The target is a HEPN domain-containing protein from Methanomicrobiales.

Target sequence: MIFSWSQFVEIAEYLKEQGDNNQIPQEAAYRCSVSRAYYGAYRHAQNYAKDESSYMPETNGTDHVRLREWFEDKNMTPISRRLRRLHQWRKECDYNEPFQNIPNLLMCVQNSISTARDIIASLK

Starting minibinder: QGLYSTEERRQAVIASLRKAERKSREYLAENAGDPGSKEVRDIRIQLRFNRLMREAIEADDYDKIMRIMADPSLDPSDDDQ

The predicted pose of the binder on its target:
């Protein structure tokens, strides 16, 4: 069964654009964009792993790490590293107090969207 | 040029959300016999989020977009932390 999870990367790009155009406060738009880019890529990779092996991953919070380990076991280390990078960027955006460093946050958004698209393009 | 890119992106995200809504409804119909599974629950949340976001984007309702993004009941990620 195939779900479309790539819409979250499209939402991420949309939110970034609204932040760039000052339609939404930039910090909030960019933080939300990072979060959705990760979620889209993570669920896409999770579905790929389920479809590829008929394997049922854990359904708790440890699945983020277990999925990366699954990709390592399949000799797909670049996917695992990209998922780890994305997860780290999301955590930085979720746990920080209001940031005064918008240029660095914009870089995280750009990297998160690009990395999420790379993961999705790689896992067909 | 910037206007076309902006409107093209807006229409693309709307179309992507409509497609995701259709896929989610199809999945839920096919799995009506297993309503308690985590995957069914996650897809119900995704469907609700996608519909609300699409409606808000169609209306250019930026306050609603931010409320949807901030609403934990619409976040299908299962972070226990």
């Amino acid at each position: 069964m195939i779900f479309s999870w790539s819409q979250f990367v499209e939402i991420a790009e949309y939110l970034k654009e609204q932040g760039d155009n000052n339609q939404i406060p930039q910090e909030a738009a960019y933080r939300c964009s990072v979060s959705r880019a990760y979620y889209g890529a993570y669920r896409h990779a999770q579905n790929y792993a389920k479809d590829e092996s008929s394997y049922m991953p854990e359904t708790n919070g440890t699945d983020h790490v277990r999925l990366r380990e699954w990709f390592e076991d399949k000799n797909m280390t670049p996917i695992s590293r990209r998922l780890r990078r994305l997860h780290q960027w999301r955590k930085e955006c979720d746990y920080n107090e209001p940031f005064q460093n918008i240029p660095n946050l914009l870089m995280c958004v750009q990297n998160s969207i690009s990395t999420a698209r790379d993961i999705i393009a790689s896992l067909k | 040029q910037g206007l076309y890119s902006t409107e093209e992106r807006r229409q693309a995200v709307i179309a992507s959300l409509r497609k995701a809504e259709r896929k989610s409804r199809e999945y839920l119909a096919e799995n009506a016999g297993d309503p308690g599974s985590k995957e069914v629950r996650d897809i119900r949340i995704q469907l609700r989020f996608n519909r609300l976001m699409r409606e808000a984007i169609e209306a250019d309702d930026y306050d609603k977009i931010m409320r949807i993004m901030a609403d934990p009941s619409l976040d299908p990620s299962d972070d226990d932390q």

All structures here are modelled, and every effect on binding is predicted from them, not measured.

Problem: Would p.Val13Ala with p.Met66Gln tighten or loosen the binder's grip on the target?

Solution: Loosen it greatly, the prediction says. In the binder's first helix, Val13 touches target Glu10, Ile11 and Tyr14, whereas alanine reaches only Tyr14. In the third helix, Gln66 keeps methionine's contact with target Ile24 and adds Pro25. The binder also shifts position. Lost nonpolar packing is a plausible cause, though either substitution could be responsible. The starting design remains the running best.

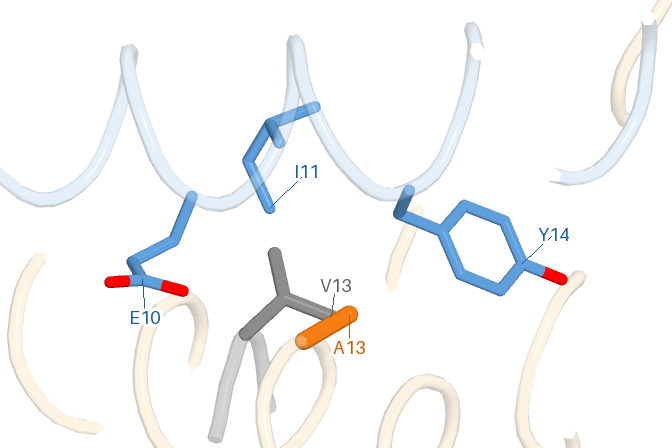
Binder p.Val13Ala beside target Glu10, Ile11 and Tyr14, with the old side chain gray, the new one orange and target residues blue. The close-ups each come from a single predicted structure, whose polar contacts are dashed; the description keeps to bonds found in a majority of the models.

Problem: Before ordering p.Ser16Gly with p.Met69Lys, should we expect them to hurt binding?

Solution: Yes, predicted binding suffers badly. Binder Ser16 originally rests against target Gln7, and Met69 against Leu15, Cys32 and Arg36. The variant yields no reliable bound structure, so its contacts are unknown. Glycine may weaken the first helix, while lysine would bring positive charge to a partly nonpolar patch beside an arginine.

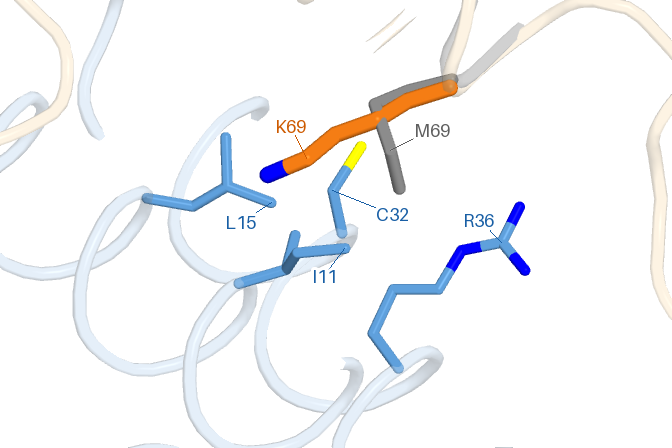
Binder p.Met69Lys, overlaid on the earlier complex, with target Ile11, Leu15, Cys32 and Arg36.

Problem: Would the variant with p.Arg9Tyr and p.Lys23Leu outcompete the running best?

Solution: No, it is predicted to lose by a wide margin. Binder Arg9 forms salt bridges with target Glu13 and Glu17. Tyrosine gives these up, instead hydrogen-bonding to Glu17 and leaning on Tyr14. Binder Leu23 reaches target Phe3, where lysine had no stable partner, but the binder moves on the target. Poor accommodation of the ring may contribute, although neither substitution is tested alone.

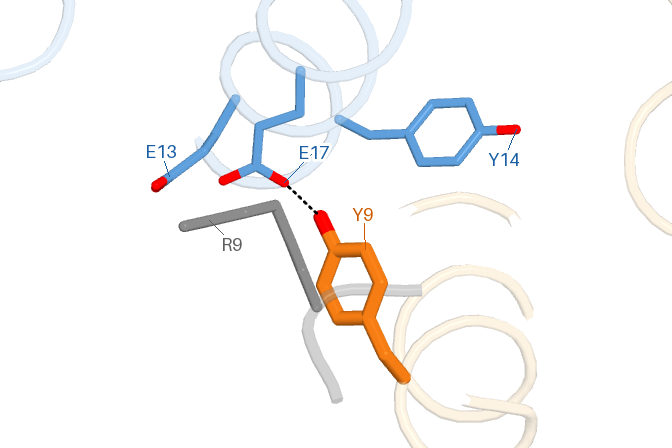
Binder p.Arg9Tyr with target Glu13, Tyr14 and Glu17.

Problem: Weaker or stronger: the binder with p.Gln81Val?

Solution: Neither, by prediction. Gln81, at the binder's C-terminus, has no lasting contact, and valine only grazes target Lys91 and Tyr95. A nonpolar group probably buries too little here to matter. Binder Tyr27 also leaves target Met1, at no evident cost. The running best is unchanged.

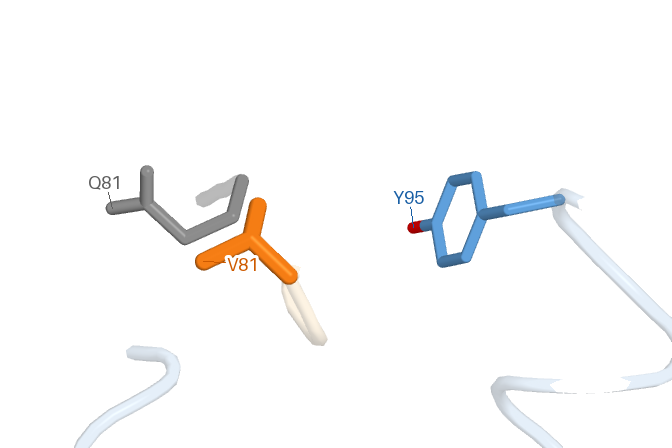
Binder p.Gln81Val near target Tyr95.

Problem: Is the p.Tyr27Phe variant expected to lose affinity?

Solution: Yes, predicted affinity is lost. Tyr27, in the binder's first helix, lies against target Met1 and Phe3, while phenylalanine holds no consistent contact. The missing hydroxyl may help position the ring, though no hydrogen bond to the target explains its value. Tyrosine stays.

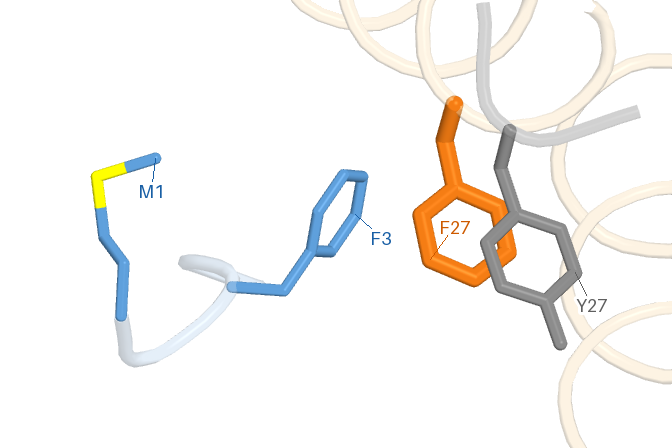
Binder p.Tyr27Phe with target Met1 and Phe3.

Problem: Good or bad for binding: p.Leu17Met with p.Gln46Asn?

Solution: Bad, in the model. Binder Leu17 touches target Gln7 and Ile11, but methionine retains only Ile11. In the second helix, Asn46 keeps glutamine's contacts with target Trp5 and Phe8. Binder Thr6 and Ser16 also lose contacts. Branched leucine may seat the first helix better, or asparagine, a poor helix former, may unsettle the second.

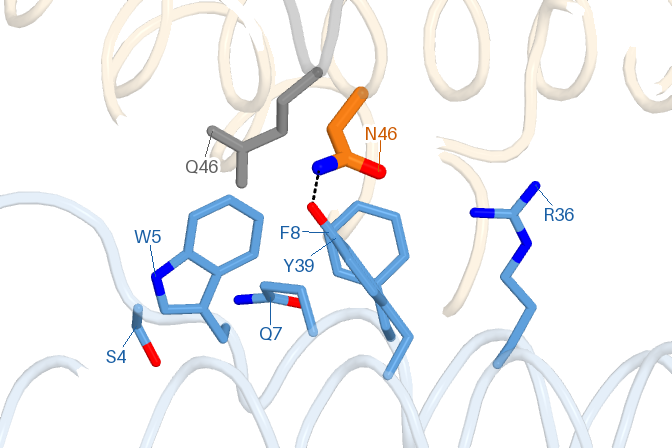
Binder p.Gln46Asn with nearby target residues including Trp5, Gln7 and Phe8.

Problem: Would p.Val13Lys with p.Leu17Ser tighten or loosen the grip?

Solution: Loosen it sharply, according to the prediction. Binder Val13 and Leu17 sit a helical turn apart and together cover target Ile11. The model cannot place the variant with confidence. Putting a charged and a small polar residue there probably removes the hydrophobic surface that holds this helix down.

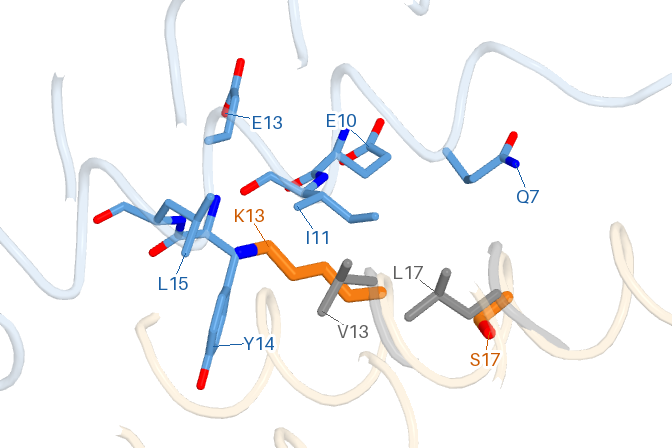
Binder p.Val13Lys and p.Leu17Ser, overlaid on the earlier complex, with target residues including Gln7, Ile11 and Tyr14.

Problem: Before p.Asn50Phe goes on an order sheet, is it likely to hurt binding?

Solution: Yes, computed binding suffers severely. Asn50, in the binder's second helix, only brushes target Gln7 and Phe8. Phenylalanine does pack against Phe8, but binder Thr6 loses its hydrogen bond to target Glu17, and binder Val13 loses target Glu10. The ring may be too bulky, gaining a local contact while displacing the neighboring helix.

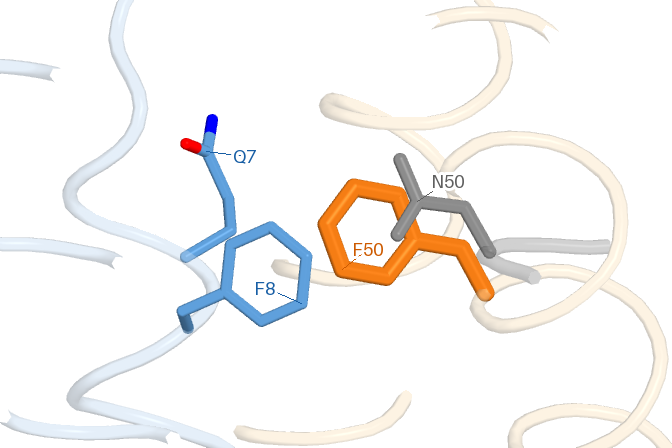
Binder p.Asn50Phe with target Gln7 and Phe8.

Problem: Would the variant with p.Lys23Glu and p.Asn50Asp outcompete the running best?

Solution: Yes, plausibly it would, as predicted binding improves. Unlike lysine, binder Glu23 rests on target Phe3 and hydrogen-bonds to the backbone of Ser4. Binder Asp50 turns asparagine's glancing contact into a hydrogen bond with target Gln7. Carboxylates are good acceptors, which may suit both sites, though their contributions cannot be separated. This variant becomes the running best.

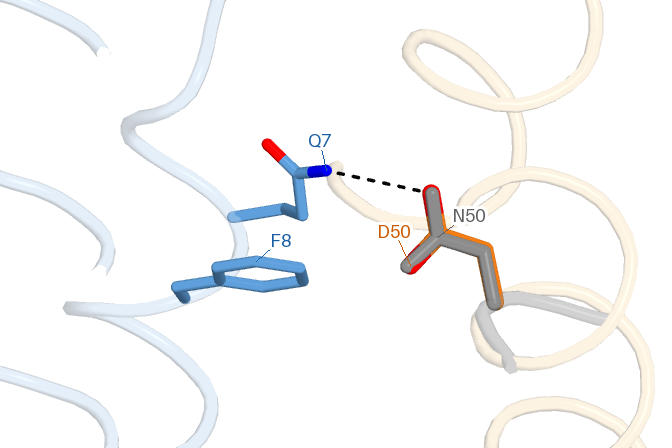
Binder p.Asn50Asp with target Gln7 and Phe8.

Problem: Weaker or stronger: the binder with p.Arg9Gln and p.Ile43Val?

Solution: Neither, as modelled. Binder Gln9 still lies against target Glu13 and Glu17, without arginine's salt bridge to Glu13. Binder Val43 keeps target Phe3 but, being shorter than isoleucine, misses Trp5. The charge at position 9 thus seems dispensable, so its loss alone probably does not explain the earlier tyrosine variant. Neither substitution is kept.

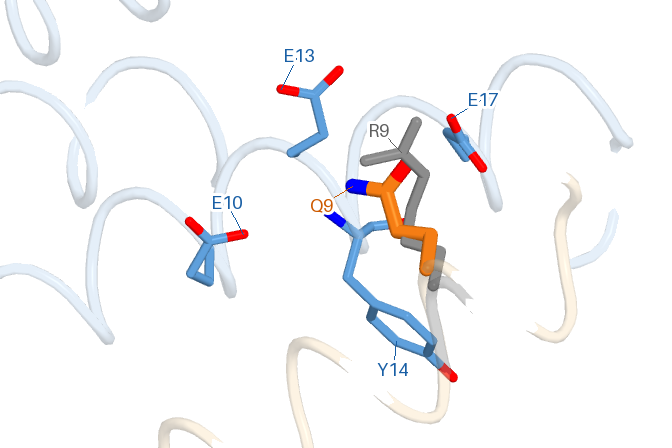
Binder p.Arg9Gln with target Glu10, Glu13, Tyr14 and Glu17.

Problem: Should the variant with p.Leu3Ser and p.Ser16Ala lose affinity?

Solution: No, predicted affinity is preserved. Binder position 3, in the N-terminal loop, has no regular target contact with either residue. Binder Ala16 meets target Gln7 and Glu10 just as serine does, suggesting the hydroxyl is unnecessary. The running best stands.

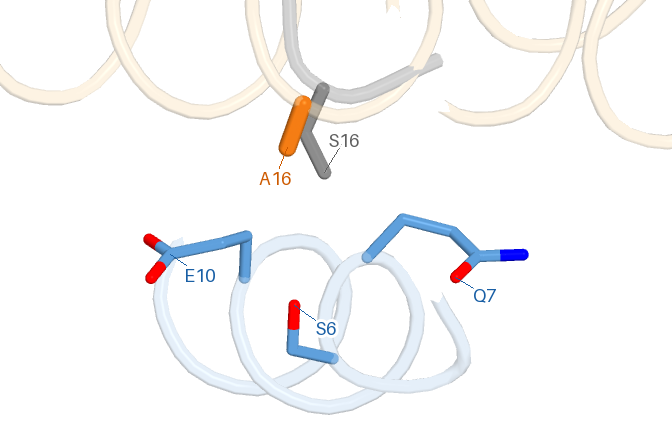
Binder p.Ser16Ala with target Ser6, Gln7 and Glu10.

Problem: Good or bad for binding: p.Gln46Ala with p.Met69Ala?

Solution: Good, the prediction says. Binder Ala46 retains target Trp5, and Ala69 retains Leu15 and Cys32 while releasing Arg36. That arginine now hydrogen-bonds to the backbone of binder Leu74, although binder Glu23 loses its bond to target Ser4. Small, helix-favoring side chains may let the surfaces settle together, but the credit belongs to the pair. Both join the running best.

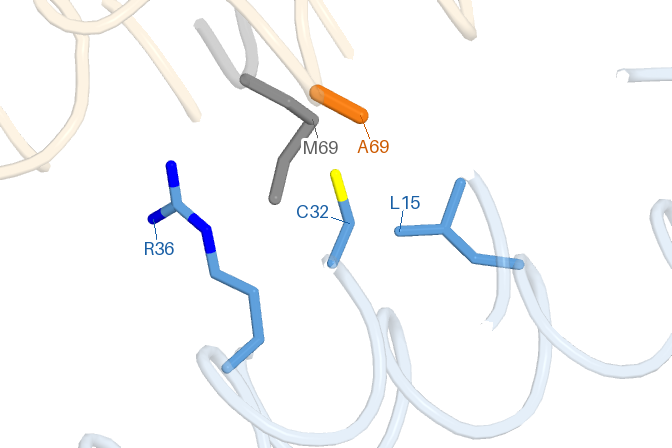
Binder p.Met69Ala with target Leu15, Cys32 and Arg36.

Problem: Would p.Leu17Glu with p.Pro76Tyr tighten or loosen the grip?

Solution: Loosen it considerably, in the model. Binder Glu17 loses leucine's contact with target Gln7 and sets a charge against nonpolar Ile11. In the binder's C-terminal loop, Tyr76 keeps proline's partners, target Phe8 and Tyr39, adds Trp5 and hydrogen-bonds to Arg36. Meanwhile, binder Phe49 loses target Phe8. Burying a charge or reshaping the loop could outweigh the new contacts.

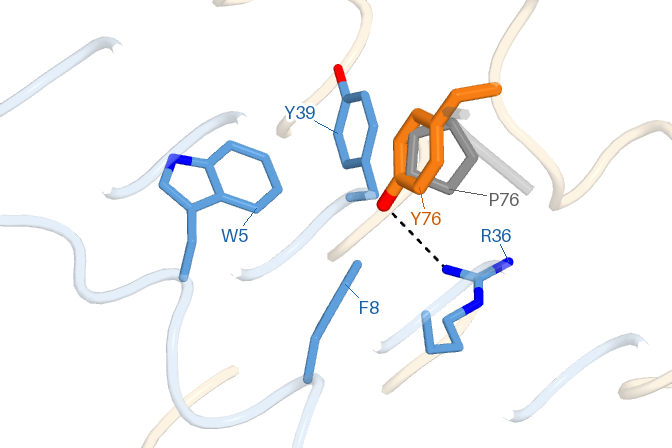
Binder p.Pro76Tyr, with the earlier binder overlaid on the new pose, near target Trp5, Phe8, Arg36 and Tyr39.

Problem: Before ordering p.Ser24Ala, should we expect it to hurt binding?

Solution: No, it is actually predicted to help. Ser24, in the binder's first helix, scarcely reaches target Phe3, whereas alanine packs against it. Binder Ala46 also gains Phe3, and binder Asp42 and Pro76 gain target Trp5. A methyl group probably suits the aromatic ring better than a hydroxyl, and may steady the helix too. This lone substitution is carried into the running best.

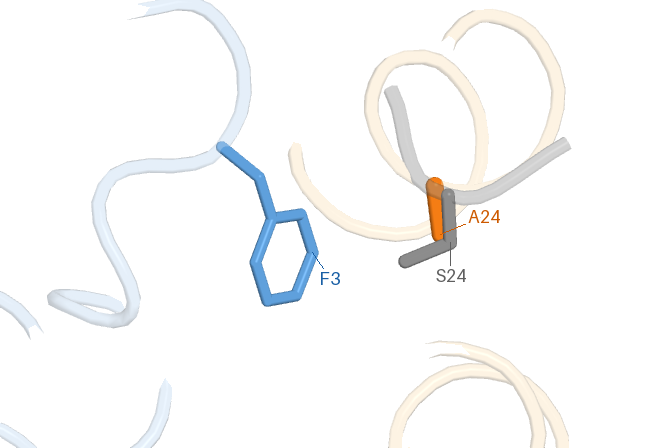
Binder p.Ser24Ala with target Phe3.

Problem: Would the variant with p.Glu39His and p.Ile43Met outcompete the running best?

Solution: No, it is expected to lose heavily. Glu39, in the binder's second helix, forms salt bridges with target Arg43 and Lys50, while histidine merely skims Arg43 and Asn47. Binder Met43 keeps target Phe3 and adds Trp5, but binder Asp42 and Ala46 lose their newly gained aromatic contacts. The missing negative charge is a likely cause, though methionine may also crowd its neighbors.

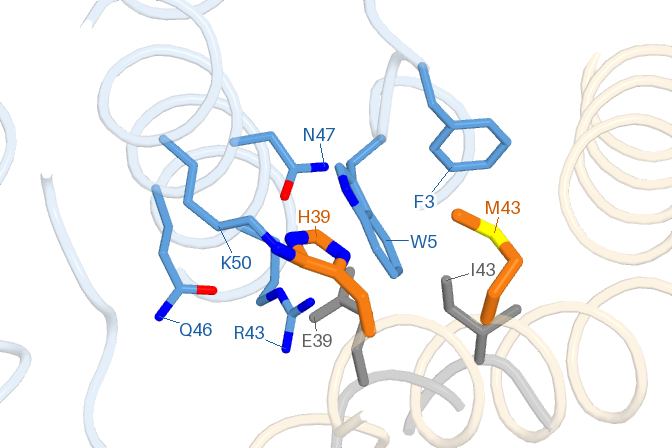
Binder p.Glu39His and p.Ile43Met with target residues including Phe3, Trp5, Arg43 and Lys50.

Problem: Weaker or stronger: the binder with p.Ile57Tyr and p.Ser77Tyr?

Solution: Much weaker, by prediction. Binder Ile57 rests on target Tyr14, while binder Ser77, in the loop, touches target Tyr39 and hydrogen-bonds to Arg90. No dependable complex emerges for the variant. Either ring may be too large for its site, but without a structure the cause stays uncertain.

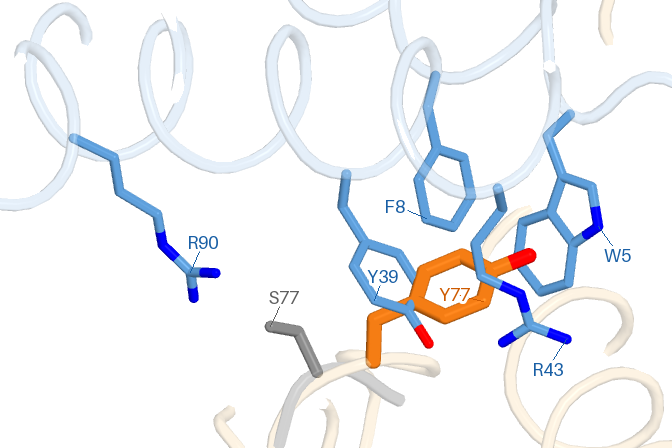
Binder p.Ser77Tyr, overlaid on the earlier complex, with target residues including Tyr39, Arg43 and Arg90.

The overall best design carries p.Lys23Glu, p.Ser24Ala, p.Gln46Ala, p.Asn50Asp and p.Met69Ala. It is predicted to bind far better than the starting design, with a confidently modelled interface.

Final sequence: QGLYSTEERRQAVIASLRKAEREAREYLAENAGDPGSKEVRDIRIALRFDRLMREAIEADDYDKIMRIAADPSLDPSDDDQ

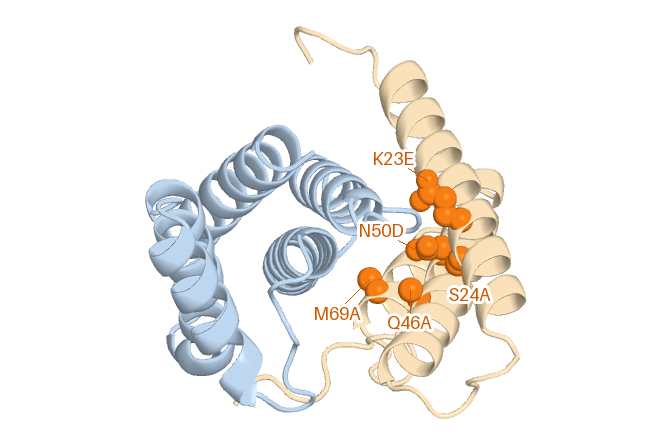
The whole final complex, with the target pale blue, the binder pale orange and side chains that differ from the start as orange spheres.

The predictions favor a closely fitting nonpolar center. Binder Val13, Leu17, Phe49 and Met53 cover target Ile11, while binder Val13, Ile57 and Ile65 meet target Tyr14. Binder Ala24, Ile43, Ala46 and Pro76 fit around target Phe3, Trp5 and Phe8, with binder Tyr27 nearby on target Ile2. Binder Ala69 sits against target Leu15 and Cys32. Alanine is favored at binder position 24 on its own, and at 46 and 69 as a pair.

Around that center, the models favor acidic binder residues: Glu39 facing target Arg43 and Lys50, Asp50 accepting a hydrogen bond from target Gln7, and Glu23 beside target Phe3. Small, polar binder Ser77 suits target Arg90. Binder positions 3 and 81 appear tolerant, as do modest changes at 9, 16 and 43.

The predictions argue against phenylalanine at binder positions 27 and 50. With less certainty, because the substitutions came in pairs, they also discourage shrinking Val13, putting polar or charged residues at 13, 17 or 69, removing the charge at 39, and introducing tyrosine at 9, 57, 76 or 77.